Biochemist: Which surface of the tellurite resistance protein TerB, from Flavobacteriaceae, does this 94-residue minibinder cover?

The target sequence is MLYQDIYDSGFKERNKGHFASIVRVAYNDGEYTKTEREFIDALANKLDISDEDYRAILKNPNGYPVNPPYLQEQRIERLYDLARMVFINHILGPEQKATLRKFTSALGFVGDIPAITDKALSLLVMEYNLDDFKQEMDVYIKNVNKKAS

The starting binder is MSEELKKLAKKIMKKVYKEMYGEDLDLSKYTDEEMEEIYDALDDMVEIYKENIKKGESPLDARQKAILKYIKGGVADPLLLVRLGSRFIKDLFQ

Predicted structure:
Amino acid sequence: MLYQDIYDSGFKERNKGHFASIVRVAYNDGEYTKTEREFIDALANKLDISDEDYRAILKNPNGYPVNPPYLQEQRIERLYDLARMVFINHILGPEQKATLRKFTSALGFVGDIPAITDKALSLLVMEYNLDDFKQEMDVYIKNVNKKAS
Amino acid sequence: MSEELKKLAKKIMKKVYKEMYGEDLDLSKYTDEEMEEIYDALDDMVEIYKENIKKGESPLDARQKAILKYIKGGVADPLLLVRLGSRFIKDLFQ
């Protein structure tokens, strides 16, 4: 049984999909700012994206669909990365908010998507690090879902 | 807003701007009207914060609610404003 191979393949594909989502957000007129490139390179390292996959994904990010993880904590971590990239150029406009709302939905969050998105934006504005962001989002999402029931 | 609070707001605004853009903020680029709009927004955020504290909300939740109005609003370039507001409230009350 190739247990490690099975898990590695699944994590690699989800990680490539997540990386591609970030690349799609950063891609604007075919150019990357220094800050965007630094973010992309740091994320590629964090996700263990090979040099070969890095180049392939940058060339065709649309070939790598979103493949959200099953655990809420992991979905929240991805939302954190996506939100940081959406607002990396310090623009908080309708297009950026709509893009983040679409990612909140695509990551598999359910319930009040606008409220979850607004909470994520608020925590980023309040300069929460990843660990604090995860804690507050987990509590918030659980509370929102209780009230909806 | 008092002149003391306006001085604090400008100090925080310069710091936030430098962190966002890597450049020193030139306040002379803002008209007096634009600055008064910023001060009025900060006054509004402080009042929202205080009201939610009175309701028993945590300082974190009250600060979030204060900035959320301006995150959802349609004003141009709101990120500088809402980061300014968040830090302004934190400096005053937390």

Structural biologist: Mainly one face of a target helix, from Asp118 to Met126, and a nearby loop carrying His90 and Leu92. Binder helix 3 lies along that helix, while helices 1 and 4 reach the loop. All structures and outcomes here are computed predictions, with no assay behind them.

Biochemist: What does p.Arg63Phe do in binder helix 3?

Structural biologist: Predicted affinity decreases sharply. Arg63 rests against target Met126, whereas the phenylalanine candidate cannot be placed reliably. A rigid ring may be a poor substitute for a flexible, charged chain.

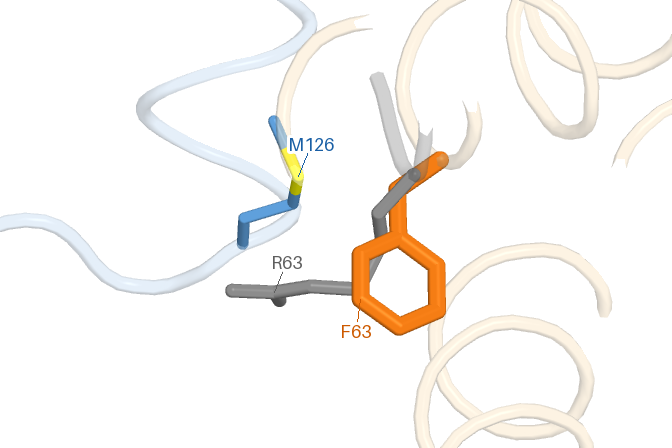
Binder mutation p.Arg63Phe beside target Met126, with the old side chain gray, the new one orange and target residues blue. Only one of the repeated predictions is pictured each time, with dashes for its possible hydrogen bonds; some don't hold up in repeat predictions, and the text doesn't count them.

Biochemist: And p.Ser86Glu, in helix 4?

Structural biologist: This is expected to be a much weaker binder. Ser86 only grazes target Val125 and Met126, and glutamate leaves the binding position uncertain. A larger, charged group may not fit beside those nonpolar residues.

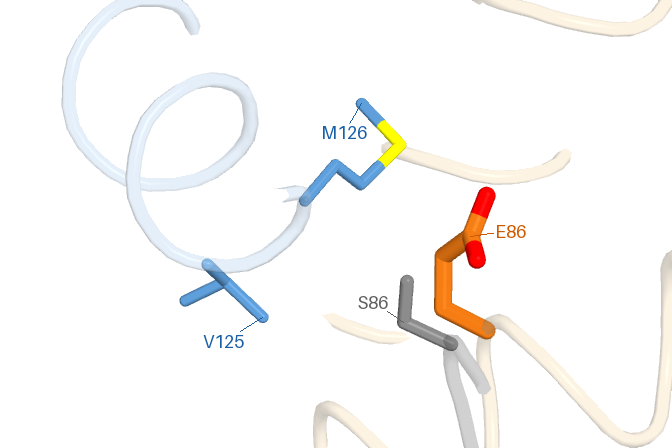
Mutation p.Ser86Glu near target Val125 and Met126.

Biochemist: How does p.Leu68Thr fare in helix 3?

Structural biologist: It is expected to reduce affinity. Leu68 leans on target Asp118, but threonine yields no dependable complex. Its shorter reach or lower helix propensity could be responsible.

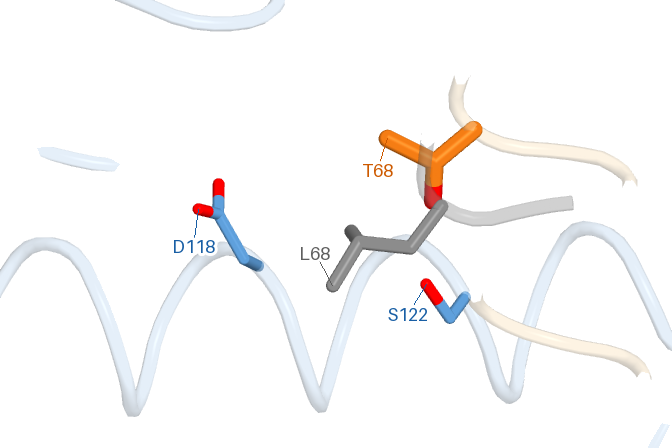
Mutation p.Leu68Thr with target Asp118 and Ser122.

Biochemist: What about p.Ile71Trp, a turn further along?

Structural biologist: Predicted affinity decreases. Ile71 touches target Leu92, Ser122 and Val125, and its backbone hydrogen-bonds to target Lys97. Tryptophan keeps that packing and extends it to Lys97 and Leu121, while binder Leu60 reaches target Glu136. The hydrogen bond disappears, however, which may outweigh the added surface.

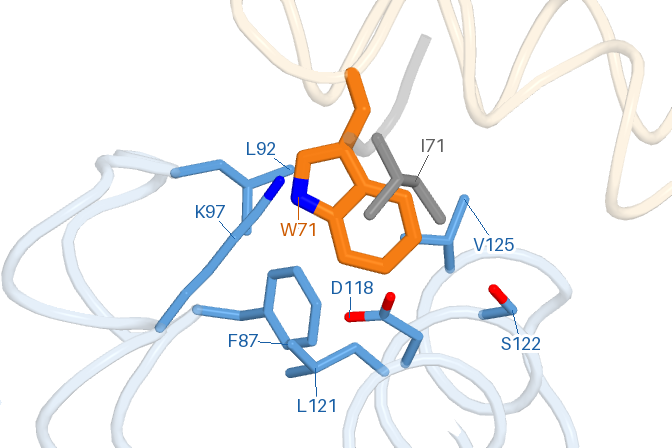
Mutation p.Ile71Trp among target Leu92, Lys97, Leu121, Ser122 and Val125.

Biochemist: And p.Gln64Ile, in the same helix?

Structural biologist: The candidate is expected to be a weaker binder. Both side chains lie against target Lys119, Ser122 and Met126, but only glutamine hydrogen-bonds to Lys119. That suggests its amide matters on this partly polar patch.

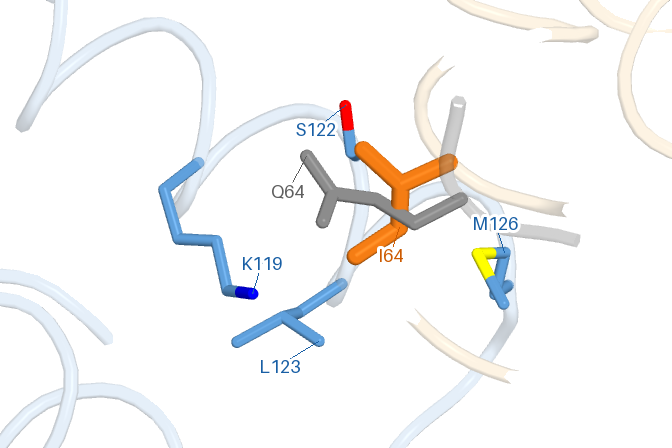
Mutation p.Gln64Ile facing target Lys119, Ser122 and Met126.

Biochemist: In helix 1, what comes of p.Met20Leu?

Structural biologist: A large decrease in predicted affinity. Met20 nestles against target His90 and hydrogen-bonds to it through its backbone; with leucine, no trustworthy arrangement emerges. Hydrophobicity alone appears insufficient.

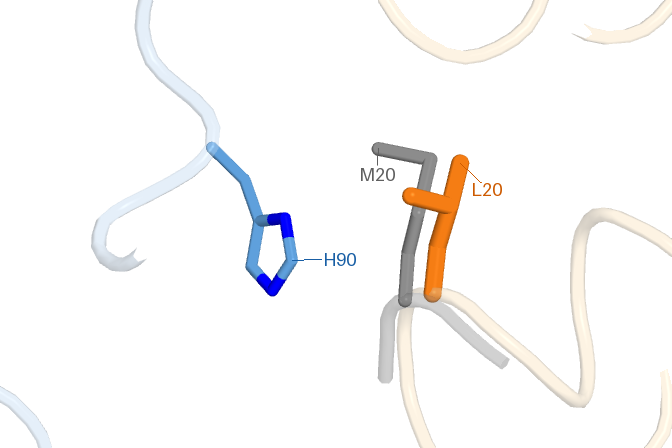
Mutation p.Met20Leu beside target His90.

Biochemist: And p.Met20Ser?

Structural biologist: It is expected to reduce affinity greatly. The binder again lacks a reliable placement, and serine is probably too short to cover target His90 as methionine does.

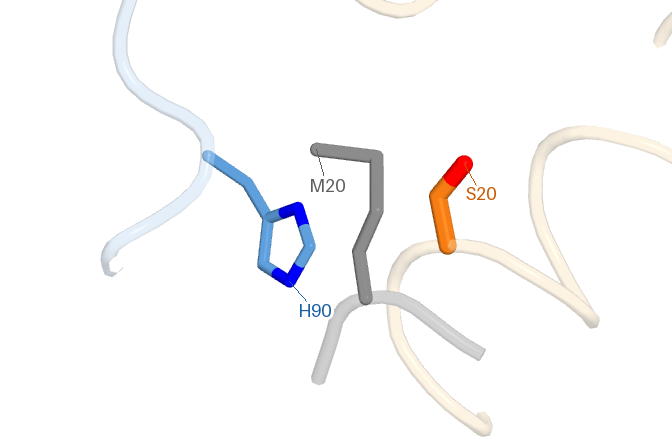
Mutation p.Met20Ser beside target His90.

Biochemist: What happens with p.Val82Leu in helix 4?

Structural biologist: Predicted affinity increases, and this candidate becomes the parent sequence. Both residues contact target Val125, so the longer leucine may fill the space against that nonpolar side chain better. Meanwhile, binder Leu79 loses touch with target Leu92.

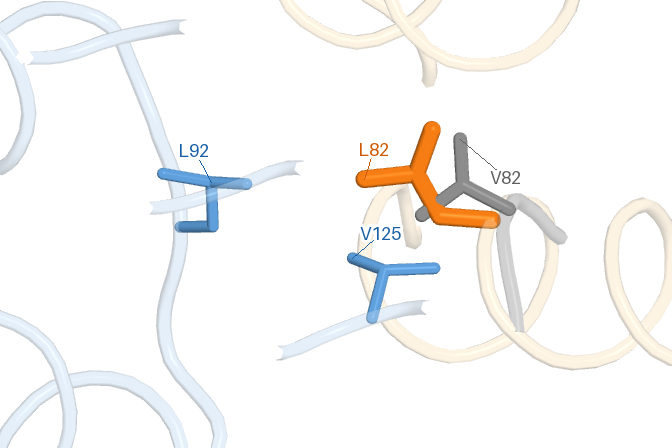
Mutation p.Val82Leu with target Leu92 and Val125.

Biochemist: On that parent sequence, what does p.Ile71Glu do?

Structural biologist: Predicted affinity decreases steeply. In this parent, Ile71 sits against target Asp118, Leu121 and Ser122, keeping its backbone bond to Lys97. Glutamate holds no lasting contact, perhaps because Asp118 repels it. The binder shifts: its Leu79 and Arg83 gain contact with target Val125, but its Ile67 leaves that residue and its Leu68 leaves target Asp118.

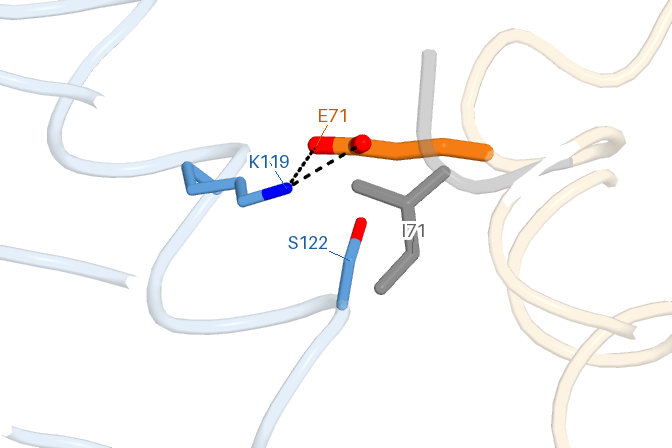
Mutation p.Ile71Glu near target Lys119 and Ser122, with the old binder overlaid on the new pose.

Biochemist: And p.Ile71Trp, now alongside binder Leu82?

Structural biologist: Predicted affinity is about unchanged, so the parent sequence stays. The binder shifts, and tryptophan trades target Asp118 and Ser122 for Val86, Phe87, Leu92 and Gly93, hydrogen-bonding to the Gly93 backbone instead of Lys97. Elsewhere, polar links form, including a salt bridge from binder Asp61 to target Lys119, but binder Met20 stops covering target His90. Gains and losses may cancel.

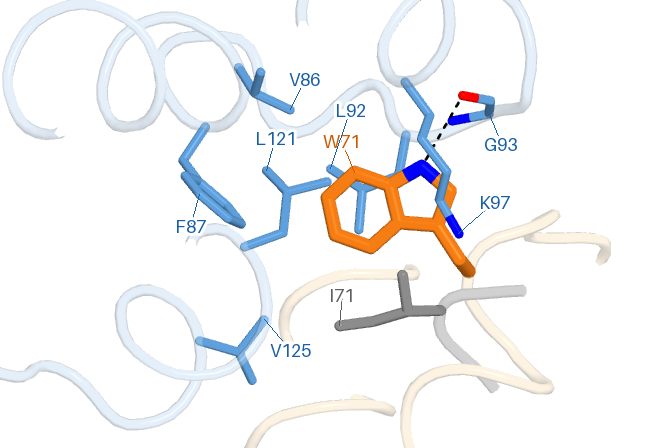
Mutation p.Ile71Trp among target Val86, Phe87, Leu92, Gly93 and Lys97.

Biochemist: How about p.Met20Asn?

Structural biologist: That is expected to be a far weaker binder. Asparagine merely brushes target His90, losing methionine's packing and backbone bond. New hydrogen bonds from binder Arg83 to the backbone of target Leu124 and Val125 apparently cannot compensate.

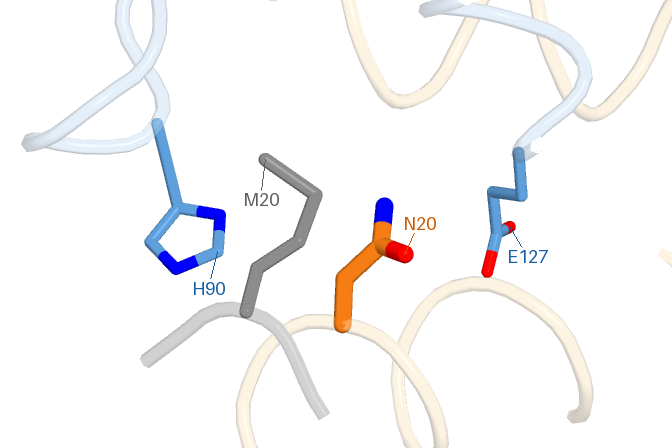
Mutation p.Met20Asn with target His90 and Glu127.

Biochemist: What does p.Ile71Val give?

Structural biologist: A large decrease in predicted affinity. Isoleucine's seat on target Asp118, Leu121 and Ser122 gives way to an uncertain complex. Valine is only one carbon smaller, and the contacts don't explain so large an effect.

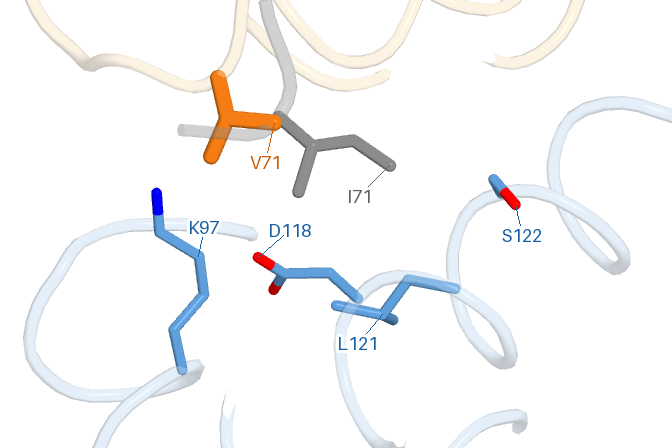
The p.Ile71Val candidate overlaid on the earlier design's pose, with target Lys97, Asp118, Leu121 and Ser122.

Biochemist: And p.Ser86Met?

Structural biologist: It is expected to reduce affinity severely. Serine lightly skims target Val125 and Met126, while methionine gives no credible placement. Since charged and nonpolar replacements both suffer, size is the likelier problem.

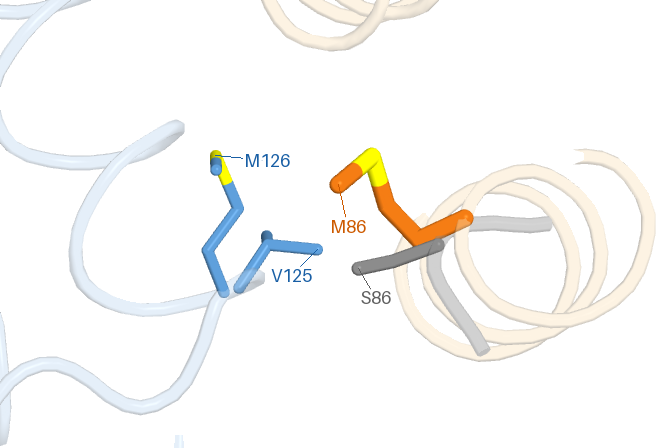
Mutation p.Ser86Met near target Val125 and Met126.

Biochemist: What about p.Asp77Ile, in the loop before helix 4?

Structural biologist: It is expected to enhance affinity, and joins p.Val82Leu in the parent sequence. Asp77 has no persistent target contact, whereas Ile77 forms a backbone-to-backbone hydrogen bond with target Leu92. The side chain's role is probably indirect, perhaps reshaping the loop. Binder Tyr21 also gains a hydrogen bond to target His90, and binder Arg83 one to the target Leu124 backbone, although binder Arg63 leaves target Met126.

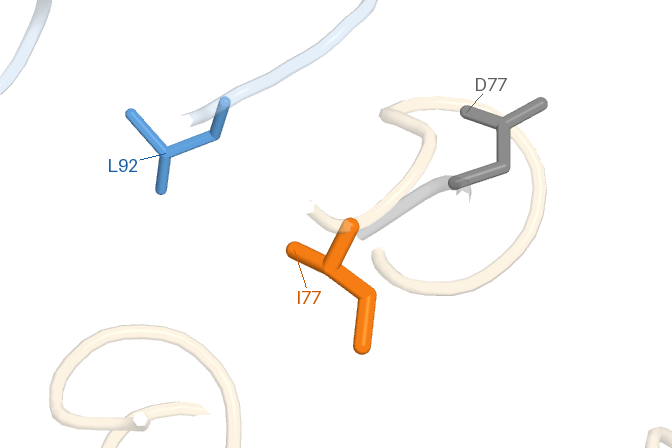
Mutation p.Asp77Ile beside target Leu92.

Biochemist: How does p.Arg83Gln compare, in helix 4?

Structural biologist: Predicted affinity holds roughly level, and the mutation is not kept. Arg83 bonds to target Leu124 and lies against Val125 and Glu127; glutamine hardly reaches them. Binder Arg63 regains target Met126, which may offset the loss, or arginine's contacts may contribute little.

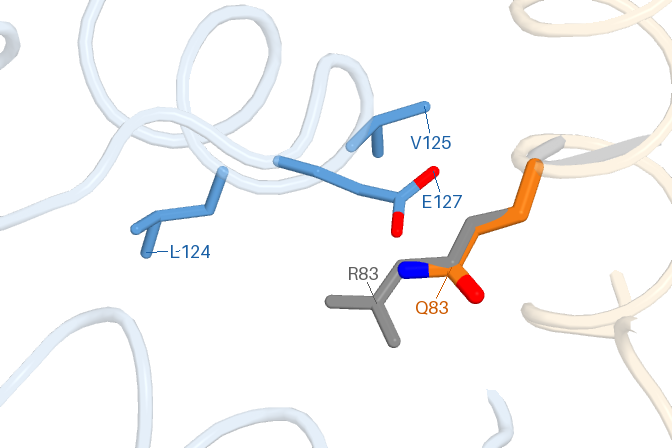
Mutation p.Arg83Gln with target Leu124, Val125 and Glu127.

Biochemist: And p.Ile89Leu, in the same helix?

Structural biologist: Expected affinity is essentially the same, so the parent sequence stands. Neither residue engages the target steadily, which fits a neutral swap, though binder Arg83 slips off target Val125.

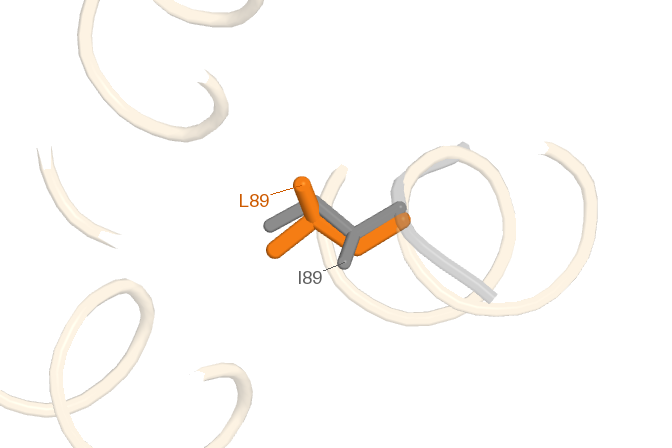
Mutation p.Ile89Leu, with no target residue close enough to draw.

Biochemist: Which candidate is best overall?

Structural biologist: The one combining p.Val82Leu and p.Asp77Ile. It is expected to be a much stronger binder than the start, and its interface is confidently modelled.

Its sequence is MSEELKKLAKKIMKKVYKEMYGEDLDLSKYTDEEMEEIYDALDDMVEIYKENIKKGESPLDARQKAILKYIKGGVAIPLLLLRLGSRFIKDLFQ

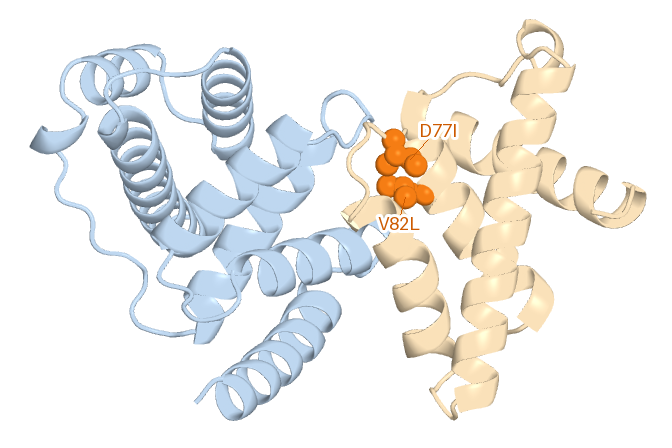
The whole final complex, target pale blue and binder pale orange, with the side chains from p.Asp77Ile and p.Val82Leu as orange spheres.

Biochemist: So what does this target want from a binder?

Structural biologist: Along the target helix, the predictions favor a hydrogen-bonding amide at binder position 64, with well-fitted aliphatic side chains at binder Leu68, Ile71 and Leu82. At the target loop, they favor the binder's long, flexible Met20 against His90, and isoleucine over aspartate at binder position 77, where the backbones pair. Binder Tyr21 and Leu79 also meet target His90, and binder Arg87 forms a salt bridge with target Glu127, though no candidate tests these.

On the binder, the predictions argue against bulk at 86, phenylalanine at 63, threonine at 68, glutamate or valine at 71, and leucine or short polar residues at 20. Tryptophan at 71 is neutral at best, so touching more target residues need not raise predicted affinity.